# A minibinder against a Nonomuraea ankyrin repeat protein

The starting design is a 65-residue helical minibinder, and its target is an ankyrin repeat domain-containing protein from Nonomuraea.

Starting design: MLTKKEYFDELNDISFEIYRVNGIIPSDLLSLHNKFIKMVENNAPDEEIEAVLKEIERRLEELKQ

Target: MRHPGPFGFLLEGWEDRSVWGWDEGTGSWWAQLWRNDLPDDPVADAPHVGIGPLYGQHVSAVSGLVPLIAVATGETPDHIDQLLAEGMR

The two are predicted to dock like this:
């Protein structure tokens, strides 16, 4: 598969289950991020940050995730780029 | 002439090659990626889009040296 996944996203303050990847059906990249400092909601599985077609966005290029995640996390785009690259390893 | 899907497929291939060769996409090159994405989304003329794509490809080749 050209765009295997899902990939990891390891950022201090966010849960290790935070994840990003490619959705073949919509042809879009996506991300789901959970914050450590928010209480668990046993009824809701929803991530604290959702990016991609399930959330009304279409992200055609992987590099397009970088600014979206940066805004959502308060991190610099360069840092997010590094975290995405690390998650692919 | 490429479709939008074909343009984004090419950009994605280049992005993954940059990650493979360099580990990250350098910030000035990431800015070019974002410019490309906006131009394709806004239906810029194909020759303008292709010029930006060629510059991104040129930058990838610099990273390989």
């Amino acid at each position: 598969m050209r765009h295997p996944g899902p990939f990891g996203f390891l950022l201090e303050g966010w849960e290790d289950r935070s994840v990003w990847g490619w959705d073949e059906g919509t042809g879009s990249w996506w991300a789901q991020l959970w914050r450590n400092d928010l209480p668990d909601d046993p009824v809701a599985d929803a991530p604290h940050v959702g990016i991609g077609p399930l959330y009304g966005q279409h992200v055609s290029a992987v590099s397009g995730l970088v600014p979206l995640i940066a805004v959502a996390t308060g991190e610099t785009p360069d840092h997010i780029d590094q975290l995405l690259a690390e998650g692919m390893r | 002439m490429l479709t939008k899907k074909e343009y984004f497929d090419e950009l994605n291939d280049i992005s993954f090659e940059i990650y493979r060769v360099n580990g990250i996409i350098p910030s000035d090159l990431l800015s070019l990626h974002n410019k490309f994405i906006k131009m394709v989304e806004n239906n810029a003329p194909d020759e303008e889009i292709e010029a930006v794509l060629k510059e991104i490809e040129r930058r990838l080749e610099e990273l390989k040296q």

Every structure and change in binding here is computed, not measured.

The binder's first helix lies across target Trp29, Ser60 to Val62, Ala85 and Met88. The following loop meets target Asp81 and Gln82, and the second helix rests on target Ala61, Ser63 and Val66. Residues belong to the binder unless marked as the target's. Each design is built from, and compared with, the best so far: the working design.

## Along the two helices

Leu11 grazes target Ala61 and Ser63, and Leu30 rests on target Val66. Tyr19 hydrogen-bonds to target Asp81 and lies against target Ala85 and Met88. Are Leu11→Ile, Tyr19→Phe and Leu30→Val together a gain, a loss or a wash?

Prediction: A large loss, with no reliable bound arrangement. Phenylalanine lacks the hydroxyl for bonding to target Asp81, though any of the substitutions could be responsible.

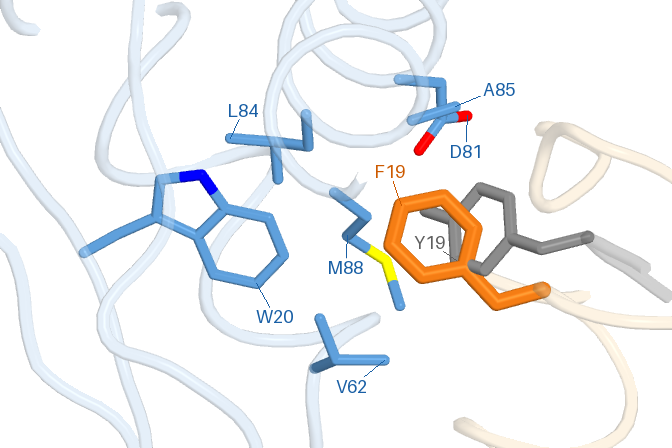
Tyr19→Phe near target Asp81, Ala85 and Met88, with the old side chain gray, the new orange and target residues blue. In every panel, a dashed line is a polar contact in that particular model; the discussion ignores those that don't recur across predictions.

Ser15 brushes target Val62 and Ser63. Were the binder to carry Ser15→Gln, with Tyr19→Lys at target Asp81 and Leu30→Ala at target Val66, how would it fare?

Prediction: Likely far worse, with no clear placement. Lysine could pair with aspartate, but losing the ring and the leucine's bulk may outweigh that.

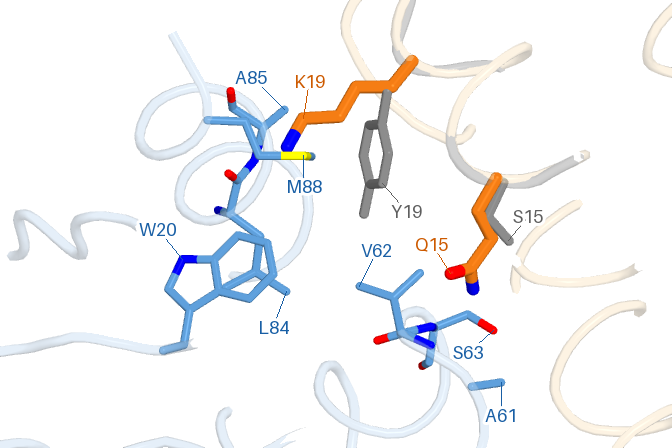
Tyr19→Lys and Ser15→Gln, overlaid on the working design's pose, near target Val62, Ser63 and Met88.

Asn12 touches target Ala61 and hydrogen-bonds to target Trp29 and the backbone of target Ser60 and Val62. Would Asn12→Met disrupt binding?

Prediction: Yes, severely, and no convincing complex forms. This site probably needs the short amide, whose hydrogen bonds methionine cannot reproduce.

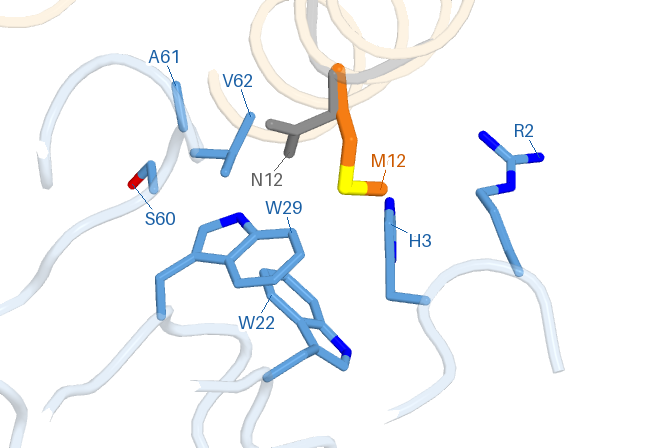
Asn12→Met, overlaid on the working design's pose, near target Trp29, Ser60 and Val62.

Phe8 leans on target Ser60, while Asn34 skims target Ser63 and Pro67. How do Phe8→Thr and Asn34→Thr, with Tyr19→Leu at target Asp81, change binding?

Prediction: They erode it sharply, leaving the placement uncertain. Losing the aromatic rings is a plausible cause, though the effects cannot be separated.

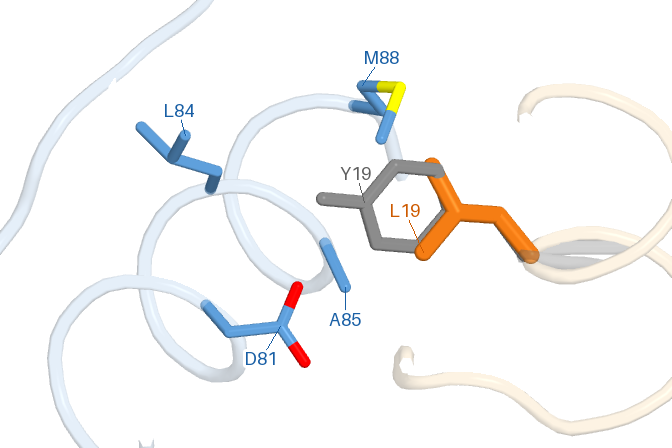
Tyr19→Leu, overlaid on the working design's pose, near target Asp81, Ala85 and Met88.

Return to Leu30, against target Val66. Does Leu30→Thr alone improve or worsen binding?

Prediction: It worsens it greatly, and no dependable pose emerges. Threonine is probably too short and polar to cover the valine.

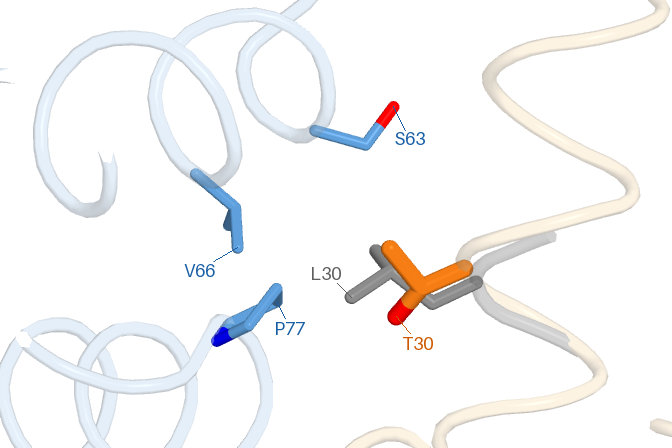
Leu30→Thr, overlaid on the working design's pose, near target Ser63, Val66 and Pro77.

## The loop and the second helix

Ile25 hydrogen-bonds to target Asp81 through its backbone. Is Ile25→Tyr a gain, a loss or a wash?

Prediction: A large loss, without a settled pose. Tyrosine has the same backbone, so that bond alone does not explain it; perhaps the ring crowds the loop.

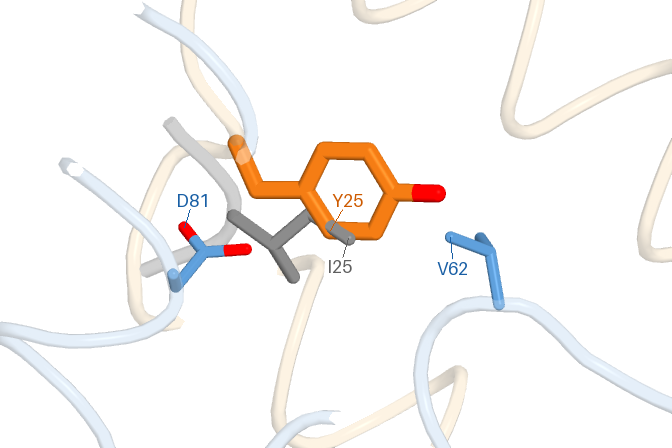
Ile25→Tyr beside target Val62 and Asp81.

Asn34 only just reaches target Ser63 and Pro67. How would a binder carrying Asn34→Leu fare?

Prediction: Likely far better, and this becomes the working design. Leu34 settles against target Pro67, and Leu30 gains contact with target Ser63. Proline's nonpolar ring probably suits leucine better than a polar amide.

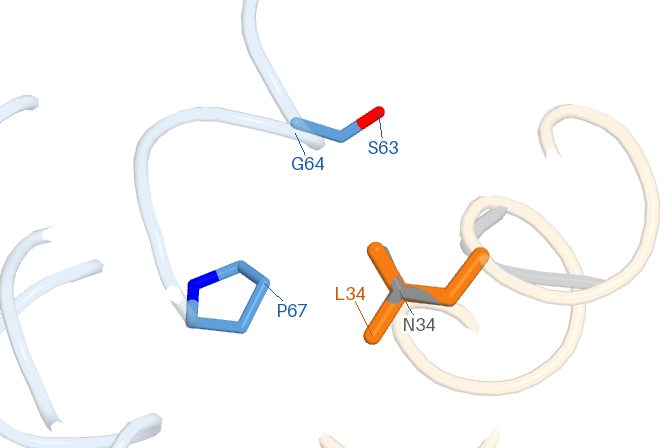
Asn34→Leu beside target Ser63, Gly64 and Pro67.

A turn along, Ile37 sits against target Ala61. Would Ile37→Met disrupt binding?

Prediction: Yes, badly, leaving no trustworthy pose. The longer, more flexible methionine may fit poorly here.

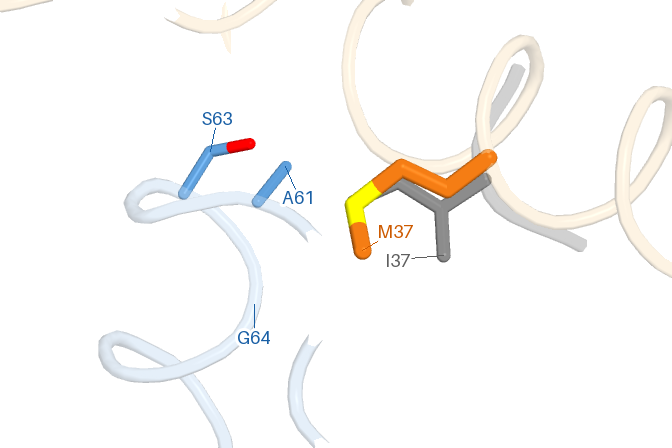
Ile37→Met beside target Ala61, Ser63 and Gly64.

## Around target Ser63 and Asp81

Ser15 makes only glancing contact with target Val62 and Ser63. What does Ser15→Glu do to binding?

Prediction: It boosts it, and Glu15 joins Leu34 in the working design. The glutamate lies against target Ser63, hydrogen-bonding to its side chain and to the backbone of target Val62 and Ser63. These residues begin a helix, where exposed backbone NH groups likely welcome a carboxylate.

Nearby, Leu11 now meets target Ala61, and Tyr19 target Val62. Asn12 loses its bond to target Val62, and His33 and Ile37 lose their packing.

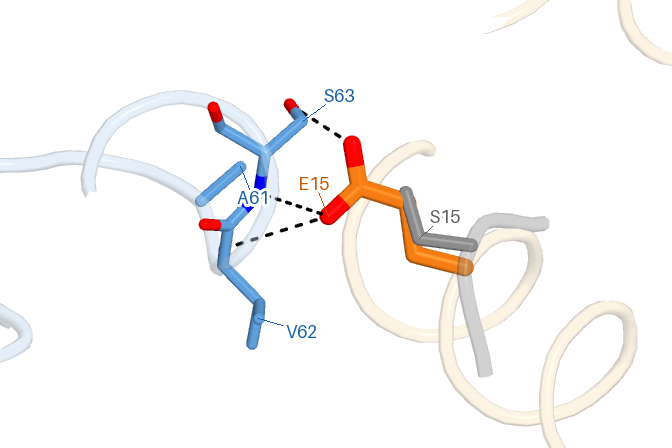
Ser15→Glu beside target Ala61, Val62 and Ser63.

With Leu11 on target Ala61, and Tyr19 and Ile25 bonded to target Asp81, do Leu11→Trp, Tyr19→Ile and Ile25→Arg improve or worsen binding?

Prediction: They worsen it greatly, and the binder finds no definite seat. Crowding by tryptophan, loss of the tyrosine or a disturbed loop could each contribute.

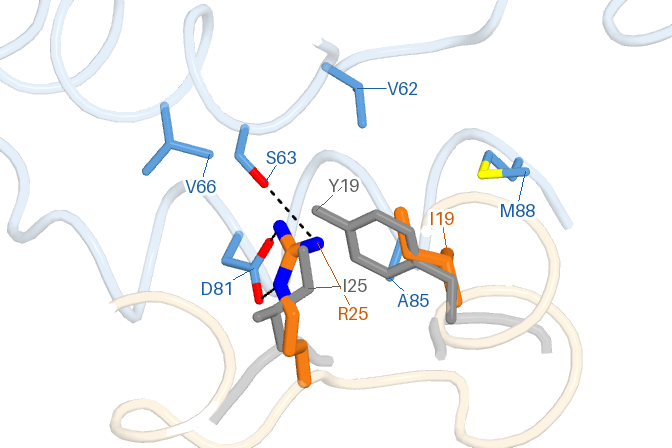
Tyr19→Ile and Ile25→Arg near target Val62, Asp81 and Met88.

His33 now merely grazes target Ser63. Combine His33→Tyr with Tyr19→His and Ile25→Glu, both at target Asp81: gain, loss or wash?

Prediction: A large loss, with no credible complex. Histidine may fall short of target Asp81 and glutamate may repel it, but neither is tested alone.

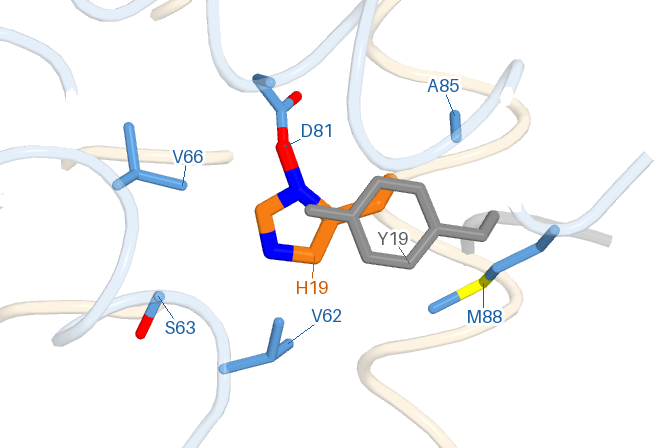
Tyr19→His near target Val62, Asp81 and Met88.

## The rim and the loop

Glu41 lightly touches target Ser60. How would the binder fare with Glu41→Ser?

Prediction: Likely on par, so the working design keeps Glu41. Serine makes no lasting target contact, suggesting this position contributes little.

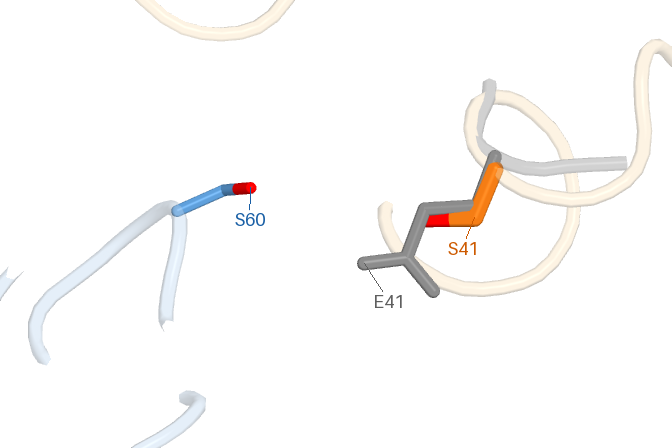
Glu41→Ser beside target Ser60.

Phe8 rests on target Ser60, Gly23 skims target Ala85, and Ser27 brushes target Asp78. Would Phe8→His, Gly23→Trp and Ser27→Arg disrupt binding?

Prediction: Yes, severely, with the placement unresolved. Any attraction between arginine and target Asp78 may be outweighed by weaker packing at position 8 or strain from replacing glycine.

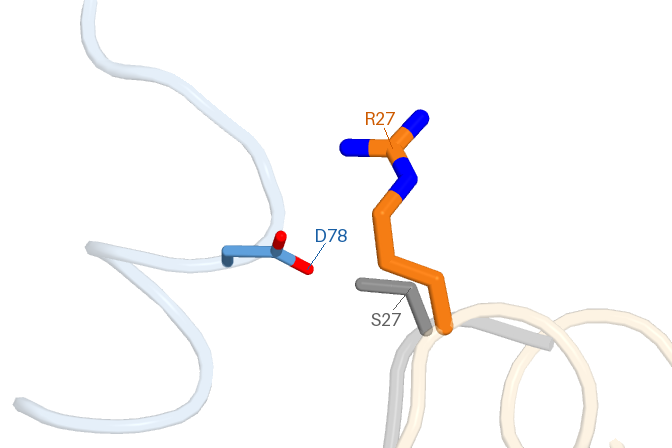
Ser27→Arg, overlaid on the working design's pose, near target Asp78.

Consider again Ile25, whose backbone bonds to target Asp81. How does Ile25→Ala change binding?

Prediction: It erodes it sharply, although that bond survives. Asn12 gains contacts, but Glu15 loses its packing and its bonds to the target backbone, and Lys5 approaches the like-charged target Arg2. Since tyrosine also fares poorly here, isoleucine's size and shape may help position the binder.

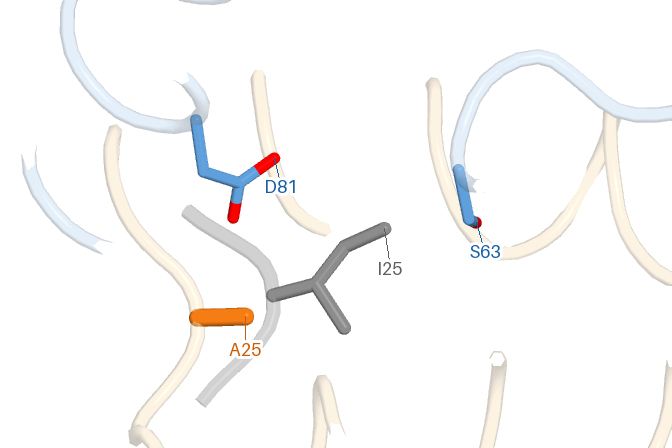
Ile25→Ala beside target Ser63 and Asp81.

The binder's Met1, Arg20 and Asp46 have no persistent target contacts. Do Met1→Ser, Arg20→Asp and Asp46→Glu improve or worsen binding?

Prediction: They improve it, and all enter the working design. Asp20 forms a salt bridge with target Arg2, while Ser1 and Glu46 remain unengaged. The charge reversal is a plausible explanation, but no design isolates it.

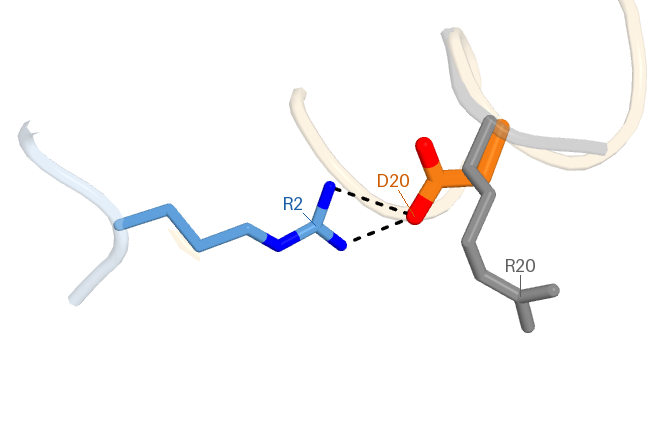
Arg20→Asp beside target Arg2.

Gly23 lies just within reach of target Ala85 and Arg89. Is Gly23→Asp a gain, a loss or a wash?

Prediction: A large loss. Asp23 forms a salt bridge with target Arg89, and Asn12 and Ile37 recover earlier contacts, so the contacts do not explain it. The loop may need a backbone shape that glycine adopts more easily.

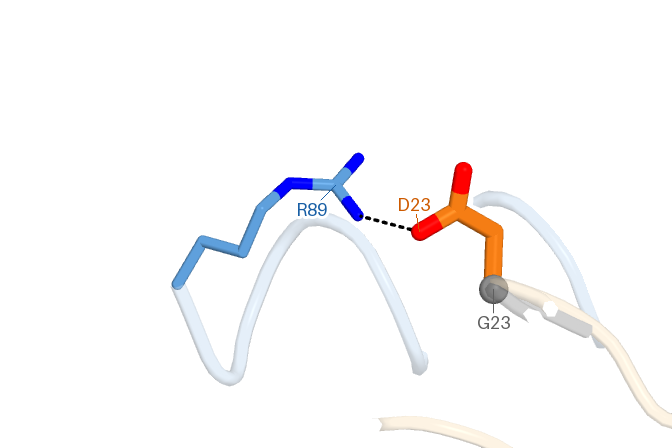
Gly23→Asp beside target Arg89.

His33 still has only slight contact with target Ser63. Were the binder to carry His33→Ile, how would it fare?

Prediction: Likely far worse. Ile33 touches that serine just as lightly, and Asn12, Glu15 and Gly23 gain contacts. However, Tyr19 leaves target Val62, and Leu30 leaves target Ser63 and Val66, suggesting that the branched side chain shifts the second helix.

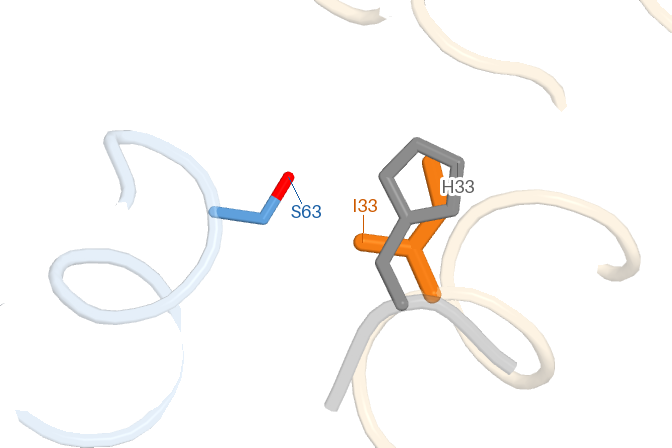
His33→Ile beside target Ser63.

## The whole interface

The best design carries Met1→Ser, Ser15→Glu, Arg20→Asp, Asn34→Leu and Asp46→Glu. It is predicted to bind far better than the start, through a confidently modelled interface.

Its sequence: SLTKKEYFDELNDIEFEIYDVNGIIPSDLLSLHLKFIKMVENNAPEEEIEAVLKEIERRLEELKQ

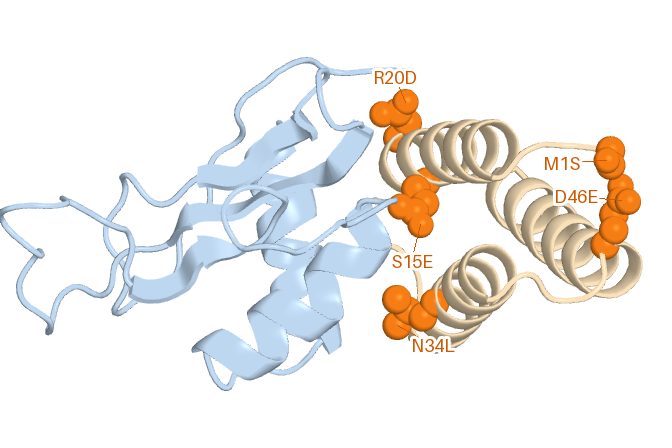
The final complex, with the target pale blue, the binder pale orange and side chains that differ from the start as orange spheres.

So what does this target want? On the first helix, the predictions favor a short amide, Asn12, for target Trp29 and Ser60, and a carboxylate, Glu15, for target Val62 and Ser63. Aromatic rings surround them: Phe8 on target Ser60, Phe16 on target Trp29 and Met88, and Tyr19 reaching target Asp81 with its hydroxyl. Acidic Asp20 complements target Arg2. Neither the rings nor Asp20 are tested singly, so their roles are less certain.

On the second helix, the predictions favor nonpolar leucines at positions 30 and 34, covering target Val66 and Pro67. In the loop, they favor keeping Gly23 and Ile25.

They argue against methionine at 12 or 37, a small polar residue at 30, isoleucine at 33, a much larger or smaller side chain at 25, and trading the loop's glycine for a salt bridge.